The target is a phage tail assembly protein from Caloramator, or possibly one domain of it. Its site combines two helical segments with neighbouring loops, and the binder, a helical miniprotein of 92 residues, meets it with its first and fourth helices. Every structure and outcome described here is a computational prediction, not a measurement.

Target sequence: MKKISLSKPVKLGDIEVKELEIDLNSLTGMDVIEAENEIRAIGKVPLVHEMDKAYLAAIAARAIKPKQTIDFLLKLPLKDFTVITAQVQDFLLDIEV

Starting binder sequence: MRRRFVRRLRRLYRRFVERFEEAGALDAEDYEIIRLGERFFRAAERGEEAAERVYREYRKRAADKPHSIGAELFFLFWRLYIKYVEKERRRQ

A model of the two together, with the target as the first chain:
């Protein structure tokens, strides 16, 4: 479980938050299928999933507590979107140090 | 340890190149930067300074098309390399 500080407050449901709780280890294969379906519905078919920002955003949304859809990620300030999608990318590529 | 990590990155890099290549998505400029990526991995096995010299050359070559597939691919793998190097330093 990780907390990510946002560059400015954003609306999460009915409340405003300055940070997000993200749990990438809670993701399952169903989350991948749902993320694929979500981006396909908006016309995105990735050539390389781990480099596709829409796919990364859809996965990130499913790791947020409570679970979100891609729309939440797409409305974030660009700086926050970039930080979060990069963390998902690193996780999916399984880069260990 | 670093050499093993760099070899893992190189194998992943080649897999991504193959996926784009199979889709017919790469142009001549992409291939030039992809070859520069191969030079980067060889330089990274030698050390950080050598790797950084190749990165500086990448920046010059990618300046006109920073969002081409080749350029984004190189930058991704540069970022993964730097993340490893920085984490390695913190353990020392």
């Amino acid at each position: 479980m990780k907390k990510i500080s946002l560059s400015k407050p954003v609306k999460l449901g009915d409340i405003e938050v300055k940070e997000l709780e993200i749990d990438l280890n809670s993701l399952t294969g169903m989350d991948v299928i749902e993320a694929e379906n979500e981006i396909r519905a908006i016309g995105k078919v990735p050539l390389v999933h781990e480099m596709d920002k829409a796919y990364l955003a859809a996965i990130a949304a499913r790791a947020i507590k409570p679970k979100q859809t891609i729309d939440f990620l797409l409305k974030l300030p660009l700086k926050d979107f970039t930080v979060i999608t990069a963390q998902v990318q690193d996780f999916l590529l399984d880069i260990e140090v | 340890m670093r050499r093993r990590f760099v070899r893992r990155l190189r194998r992943l890099y080649r897999r991504f190149v193959e996926r784009f290549e199979e889709a017919g998505a790469l142009d001549a400029e992409d291939y030039e930067i992809i070859r520069l990526g191969e030079r980067f991995f060889r330089a990274a096995e030698r050390g950080e300074e050598a790797a950084e010299r190749v990165y500086r050359e990448y920046r010059k070559r990618a300046a006109d098309k920073p969002h081409s597939i080749g350029a984004e691919l190189f930058f991704l793998f540069w970022r993964l390399y730097i993340k490893y190097v920085e984490k390695e330093r913190r353990r020392q």

All replacements are in the binder. Each candidate is compared with the reference, the best design so far, which is initially the starting design.

The first candidate combines F16L and L73F. Binder Phe16 lies against target Val48, Glu50, Met51 and Leu93, and binder Leu73 against target Met51. The predicted effect is neutral, and the reference stays. Leu16 retains only Met51 and Leu93, while Phe73 finds no steady partner. New packing on target Ile95 and Val97 may offset these losses and others around Leu47 and Met51.

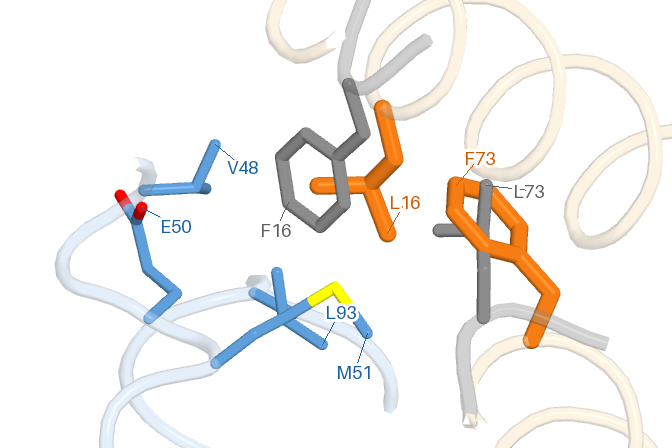
F16L and L73F beside target Val48, Glu50, Met51 and Leu93, with old side chains in gray, new ones in orange and target residues in blue. Here and below, any dashes link polar atoms that lie close in one sampled model; the discussion ignores those that don't recur across predictions.

Next come F20M and R79N. Binder Phe20 covers target Leu47, Val48 and Met51, while binder Arg79 hydrogen-bonds to target Gln89 and forms a salt bridge with Asp90. This candidate ranks far lower and has no reliable placement on the target. Asparagine is short and uncharged, so the lost salt bridge is a plausible cause, although the missing ring may also matter.

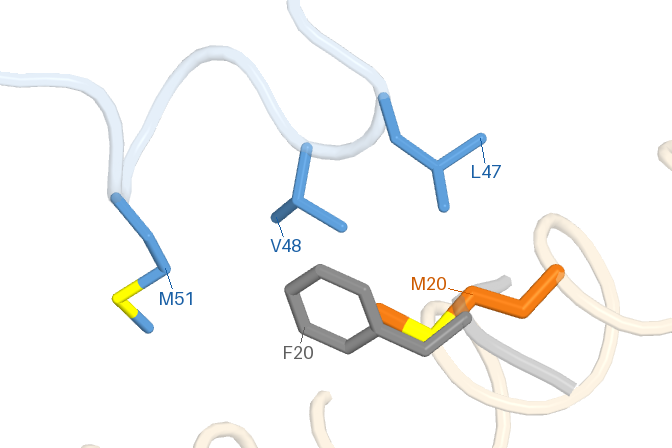
F20M beside target Leu47, Val48 and Met51.

F20Y, E72D, L80M and Y84L alter that same ring and three residues of helix 4. Binder Glu72 grazes target Met51, Leu80 rests on target Leu93, and Tyr84 on target Val97. The predicted effect is negative. The complex is too uncertain for its contacts to identify a cause.

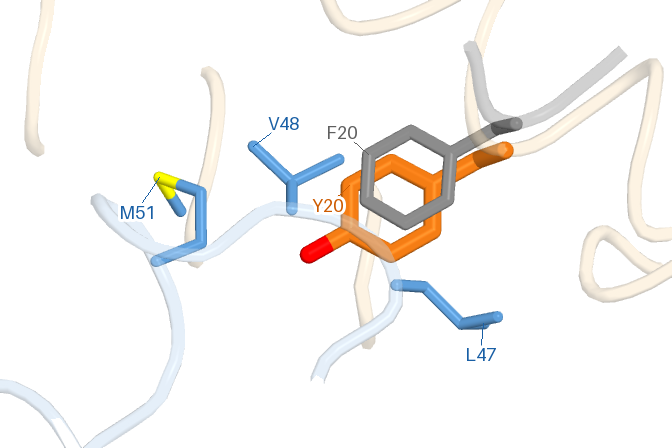
F20Y beside target Leu47, Val48 and Met51.

Another candidate carries F5M, F20W, L76F and L80I. Besides binder Phe20 and Leu80, it changes Phe5, which contacts target Ile95, and Leu76, which sits against target Met51, Gln89 and Leu93. It is predicted to diminish binding sharply, and no dependable arrangement emerges. The larger rings at 20 and 76 may crowd the target around Met51.

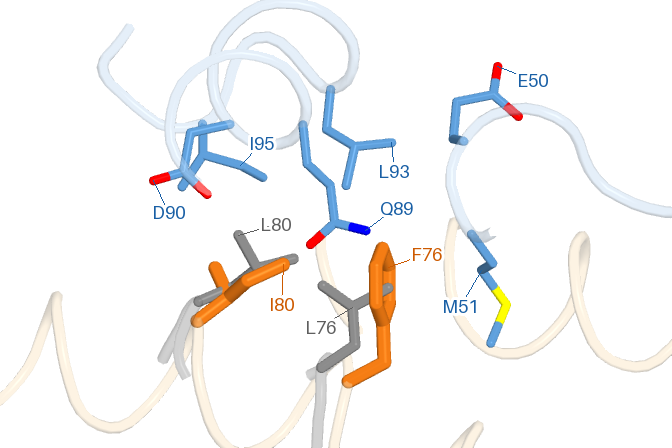
L76F and L80I beside target Glu50, Met51, Gln89, Asp90, Leu93 and Ile95.

E45R and G47S change binder residues without steady target contacts, and are joined by E72D and L76V, both next to target Met51. The rank is about the same, so the reference is retained. Asp72 brushes target Met51 and Lys53, and Val76 keeps Met51 and Gln89 while releasing Leu93. Leucine's full reach at 76 therefore seems dispensable.

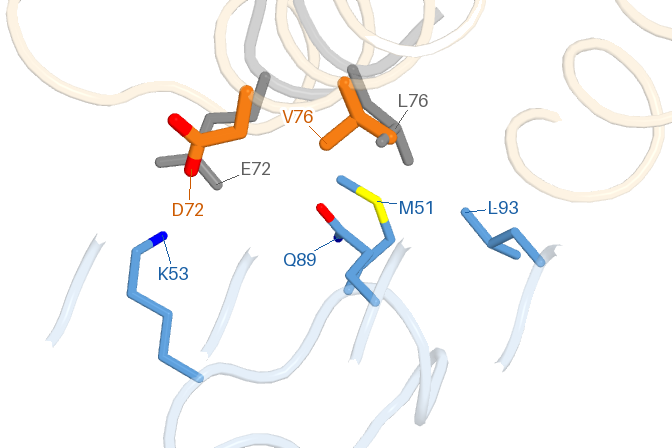
L76V and E72D beside target Met51, Lys53, Gln89 and Leu93.

F16R and L76H replace the two binder residues that each touch both target Met51 and Leu93. The predicted effect is strongly negative, leaving the binder's position unresolved. Burying a charge and a polar ring against these hydrophobic side chains would probably cost favorable contacts with water.

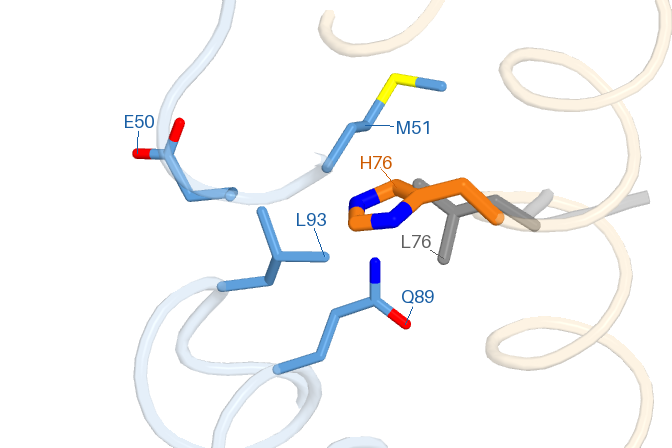
L76H, overlaid on the reference pose, beside target Glu50, Met51, Gln89 and Leu93.

In the candidate with A23I, E72K, R79Q and Y84R, the original binder residues touch target Leu47, Met51, the Gln89 and Asp90 pair, and Val97, respectively. It ranks much lower and yields no trustworthy complex. Glutamine can hydrogen-bond but cannot form Arg79's salt bridge, and Lys72 may be repelled by target Lys53.

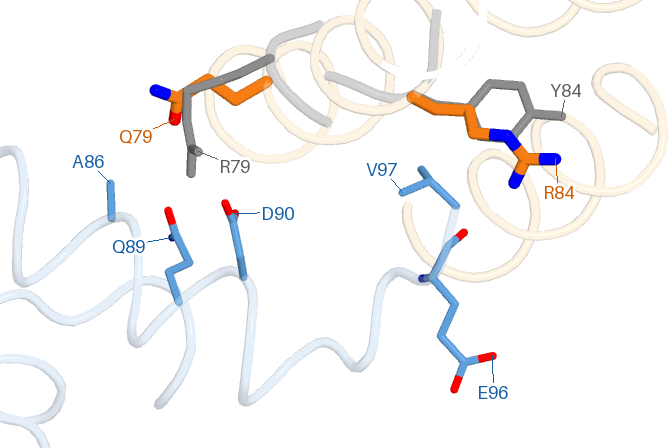
R79Q and Y84R, overlaid on the reference pose, beside target Ala86, Gln89, Asp90, Glu96 and Val97.

F20I, L76P, R79M and Y84F affect the binder's packing on target Leu47, Val48, Met51, Leu93 and Val97, along with its polar links to Gln89 and Asp90. Predicted binding is greatly diminished, with no clear docking. Proline lacks the backbone hydrogen that a helix needs and may distort helix 4, while methionine removes the charge at 79.

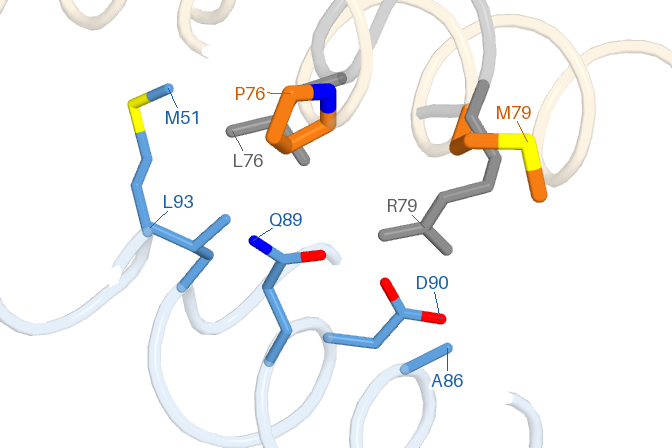
L76P and R79M, overlaid on the reference pose, beside target Met51, Ala86, Gln89, Asp90 and Leu93.

R79M appears again with R8I, E72V and L73I. Binder Arg8 lightly touches target Ile95 and Glu96, Glu72 and Leu73 adjoin target Met51, and Arg79 pairs with target Asp90. The candidate ranks far below the reference, and its placement is uncertain. Three charges disappear, and the incoming valine and isoleucines branch close to the backbone, which tends to disfavor helices. Either could contribute.

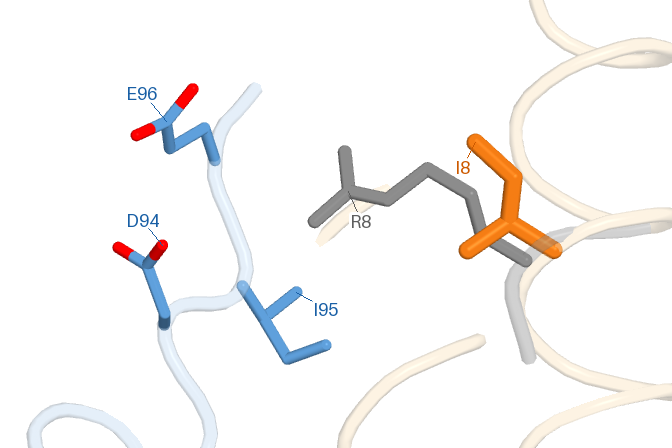
R8I, overlaid on the reference pose, beside target Asp94, Ile95 and Glu96.

R8I is then combined with F16D, L80E and K87N. Binder Phe16 and Leu80 both cover target Leu93, Arg8 skims the target's terminal loop, and Lys87 has no steady partner. A large negative effect is predicted, without a credible complex. The new carboxylates would face hydrophobic surface near target Glu50 and Asp90, probably adding repulsion to the cost of burying charge.

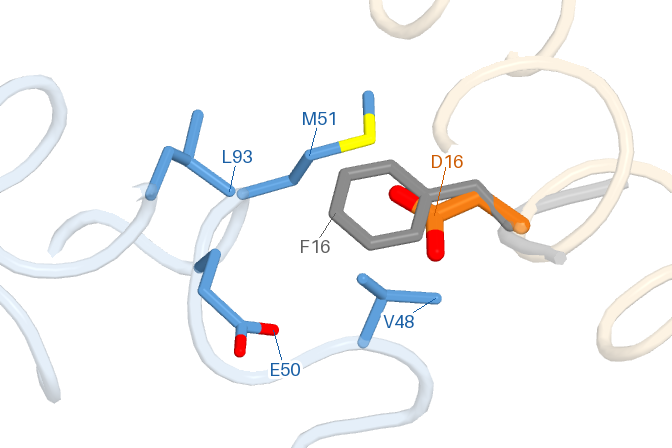
F16D, overlaid on the reference pose, beside target Val48, Glu50, Met51 and Leu93.

The pair L76R and K87L changes one binder residue lodged against target Met51, Gln89 and Leu93, and one lacking regular contact. It ranks much lower, and the binder finds no convincing position. Arginine's bulk and charge at 76 are the likelier cause, though that replacement is not tested alone.

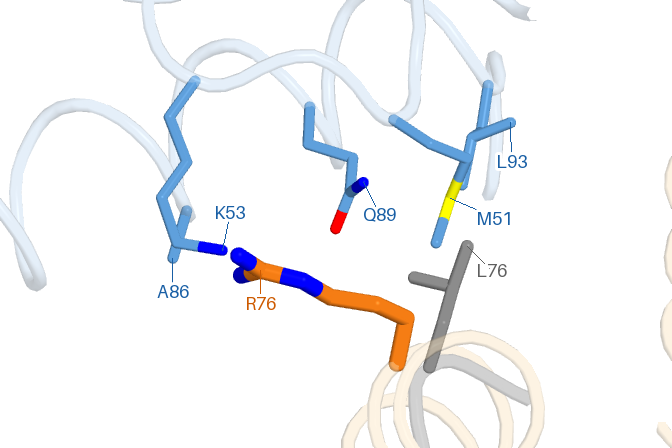
L76R beside target Met51, Lys53, Ala86, Gln89 and Leu93.

R8L, A23M, E72M and K87W act at the margins. Binder Ala23 packs against target Leu47, Arg8 and Glu72 make only glancing contacts, and Lys87 makes no lasting one. Together they are predicted to diminish binding severely. No reliable interface is available to explain this, but the loss of three charges suggests that the rim gains little from added hydrophobicity.

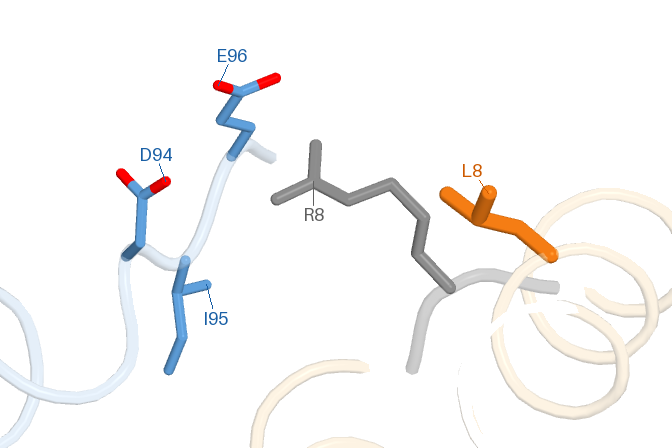
R8L beside target Asp94, Ile95 and Glu96.

K60A and L76A shorten binder Lys60, which has no steady contact from helix 3, and Leu76, which meets target Met51, Gln89 and Leu93. This candidate ranks far higher and becomes the reference. Ala76 packs only on Met51, and Ala60 remains out of contact. Binder Leu9 gains target Ile95, Arg79 gains Ala86 and Leu80 gains Asp90, while packing is lost on target Leu47 and between binder Phe16 and target Met51. A small side chain that favors helices may let helix 4 settle closer, although K60A could share the credit.

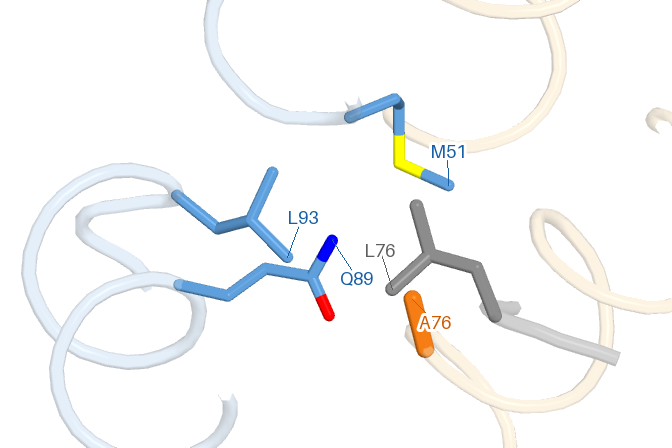
L76A beside target Met51, Gln89 and Leu93.

On this background come L12V and R79Y. Binder Leu12 grazes target Leu93 and Ile95, and Arg79 now adds packing and a backbone hydrogen bond at target Ala86 to its links with Gln89 and Asp90. The predicted effect is strongly negative, and the arrangement becomes uncertain. Tyrosine probably cannot reproduce this network, and it offers Asp90 no opposite charge.

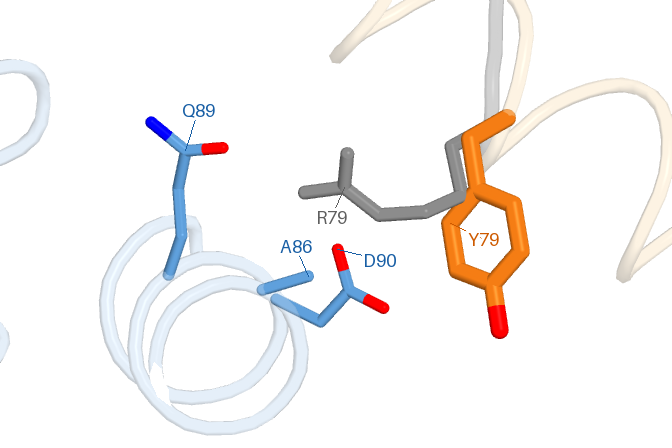
R79Y, overlaid on the reference pose, beside target Ala86, Gln89 and Asp90.

F5I, E72D, A76G and F77Y follow. In the reference, binder Phe5 contacts target Ile95 and Val97, Glu72 forms a salt bridge with target Lys53, Ala76 meets target Met51, and Phe77 brushes target Leu93. The rank falls steeply, with no dependable complex. Glycine may loosen the helix as well as removing the methyl contact, but the other replacements could also be responsible.

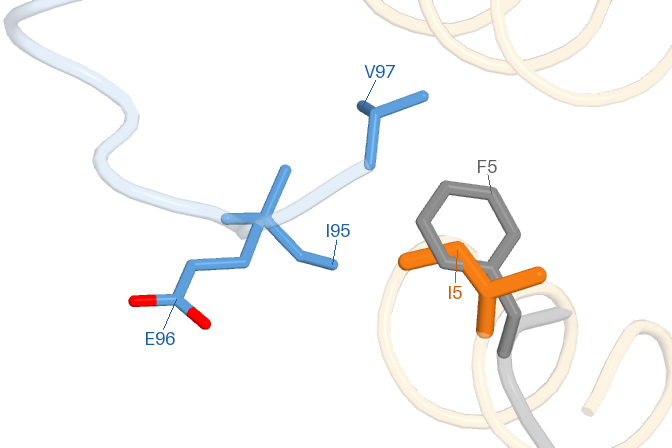
F5I, overlaid on the reference pose, beside target Ile95, Glu96 and Val97.

F5Y, L12K, F20Y and L80Q each add a polar group. Binder Phe5 lies on target Ile95 and Val97, Leu12 skims Leu93 and Ile95, Phe20 covers Val48 and Met51, and Leu80 contacts Asp90, Leu93 and Ile95. The set is predicted to boost binding and becomes the reference. Lys12 hydrogen-bonds to the backbone of target Leu93 and packs on Ile95, while Gln80 bonds to the backbone of Asp90 and stays against Leu93. Tyr5 rests on Ile95 and Glu96, and Tyr20 keeps its predecessor's partners.

Elsewhere, binder Arg8 bonds to the backbone of target Ile95, and Lys87 trades target Val97 for a salt bridge with Glu96, while Lys83 loses its bridge to target Asp90. Satisfying the target's backbone while preserving packing plausibly explains the gain, though no single replacement can be credited.

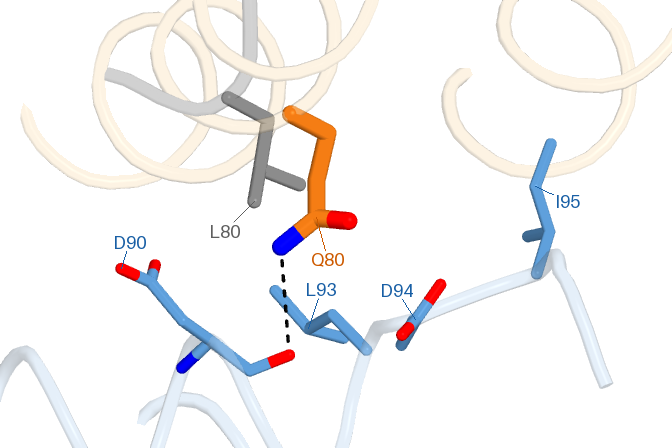
L80Q beside target Asp90, Leu93, Asp94 and Ile95.

The best design overall thus carries F5Y, L12K, F20Y, K60A, L76A and L80Q. It ranks far higher than the start, and its interface is predicted with confidence.

Final binder sequence: MRRRYVRRLRRKYRRFVERYEEAGALDAEDYEIIRLGERFFRAAERGEEAAERVYREYRARAADKPHSIGAELFFAFWRQYIKYVEKERRRQ

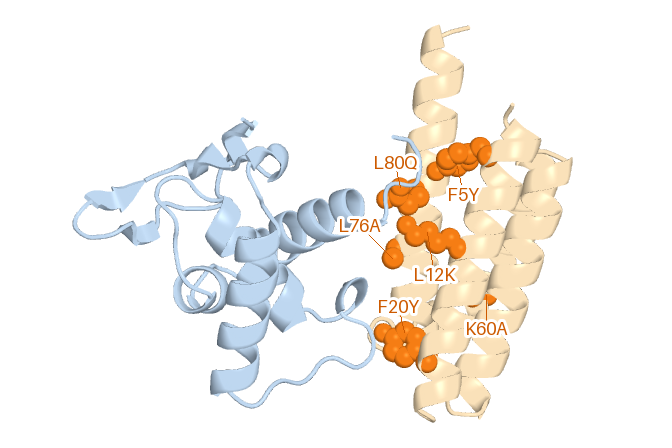
The final complex, with the target in pale blue, the binder in pale orange and side chains that differ from the start as orange spheres.

The predictions favor a hydrophobic centre with a polar border. Binder Phe16, Tyr20, Leu73 and Phe77 together cover target Val48, Met51 and Leu93, while Tyr5 and Leu9 pack on Ile95. Position 76 does best with alanine and appears to tolerate valine. Arg79 links target Ala86, Gln89 and Asp90, and every candidate that replaces it ranks far lower. Long hydrogen-bond donors at binder positions 8, 12 and 80 reach the target's backbone, and binder Arg19, Glu72, Lys83 and Lys87 pair with target Glu50, Lys53, Asp94 and Glu96, respectively.

With the caution that replacements were always tested in groups, the predictions disfavor large side chains, proline or glycine at binder position 76, charge at 16, an acid at 80, loss of arginine at 79, and wholesale exchange of the charged rim for hydrophobic residues.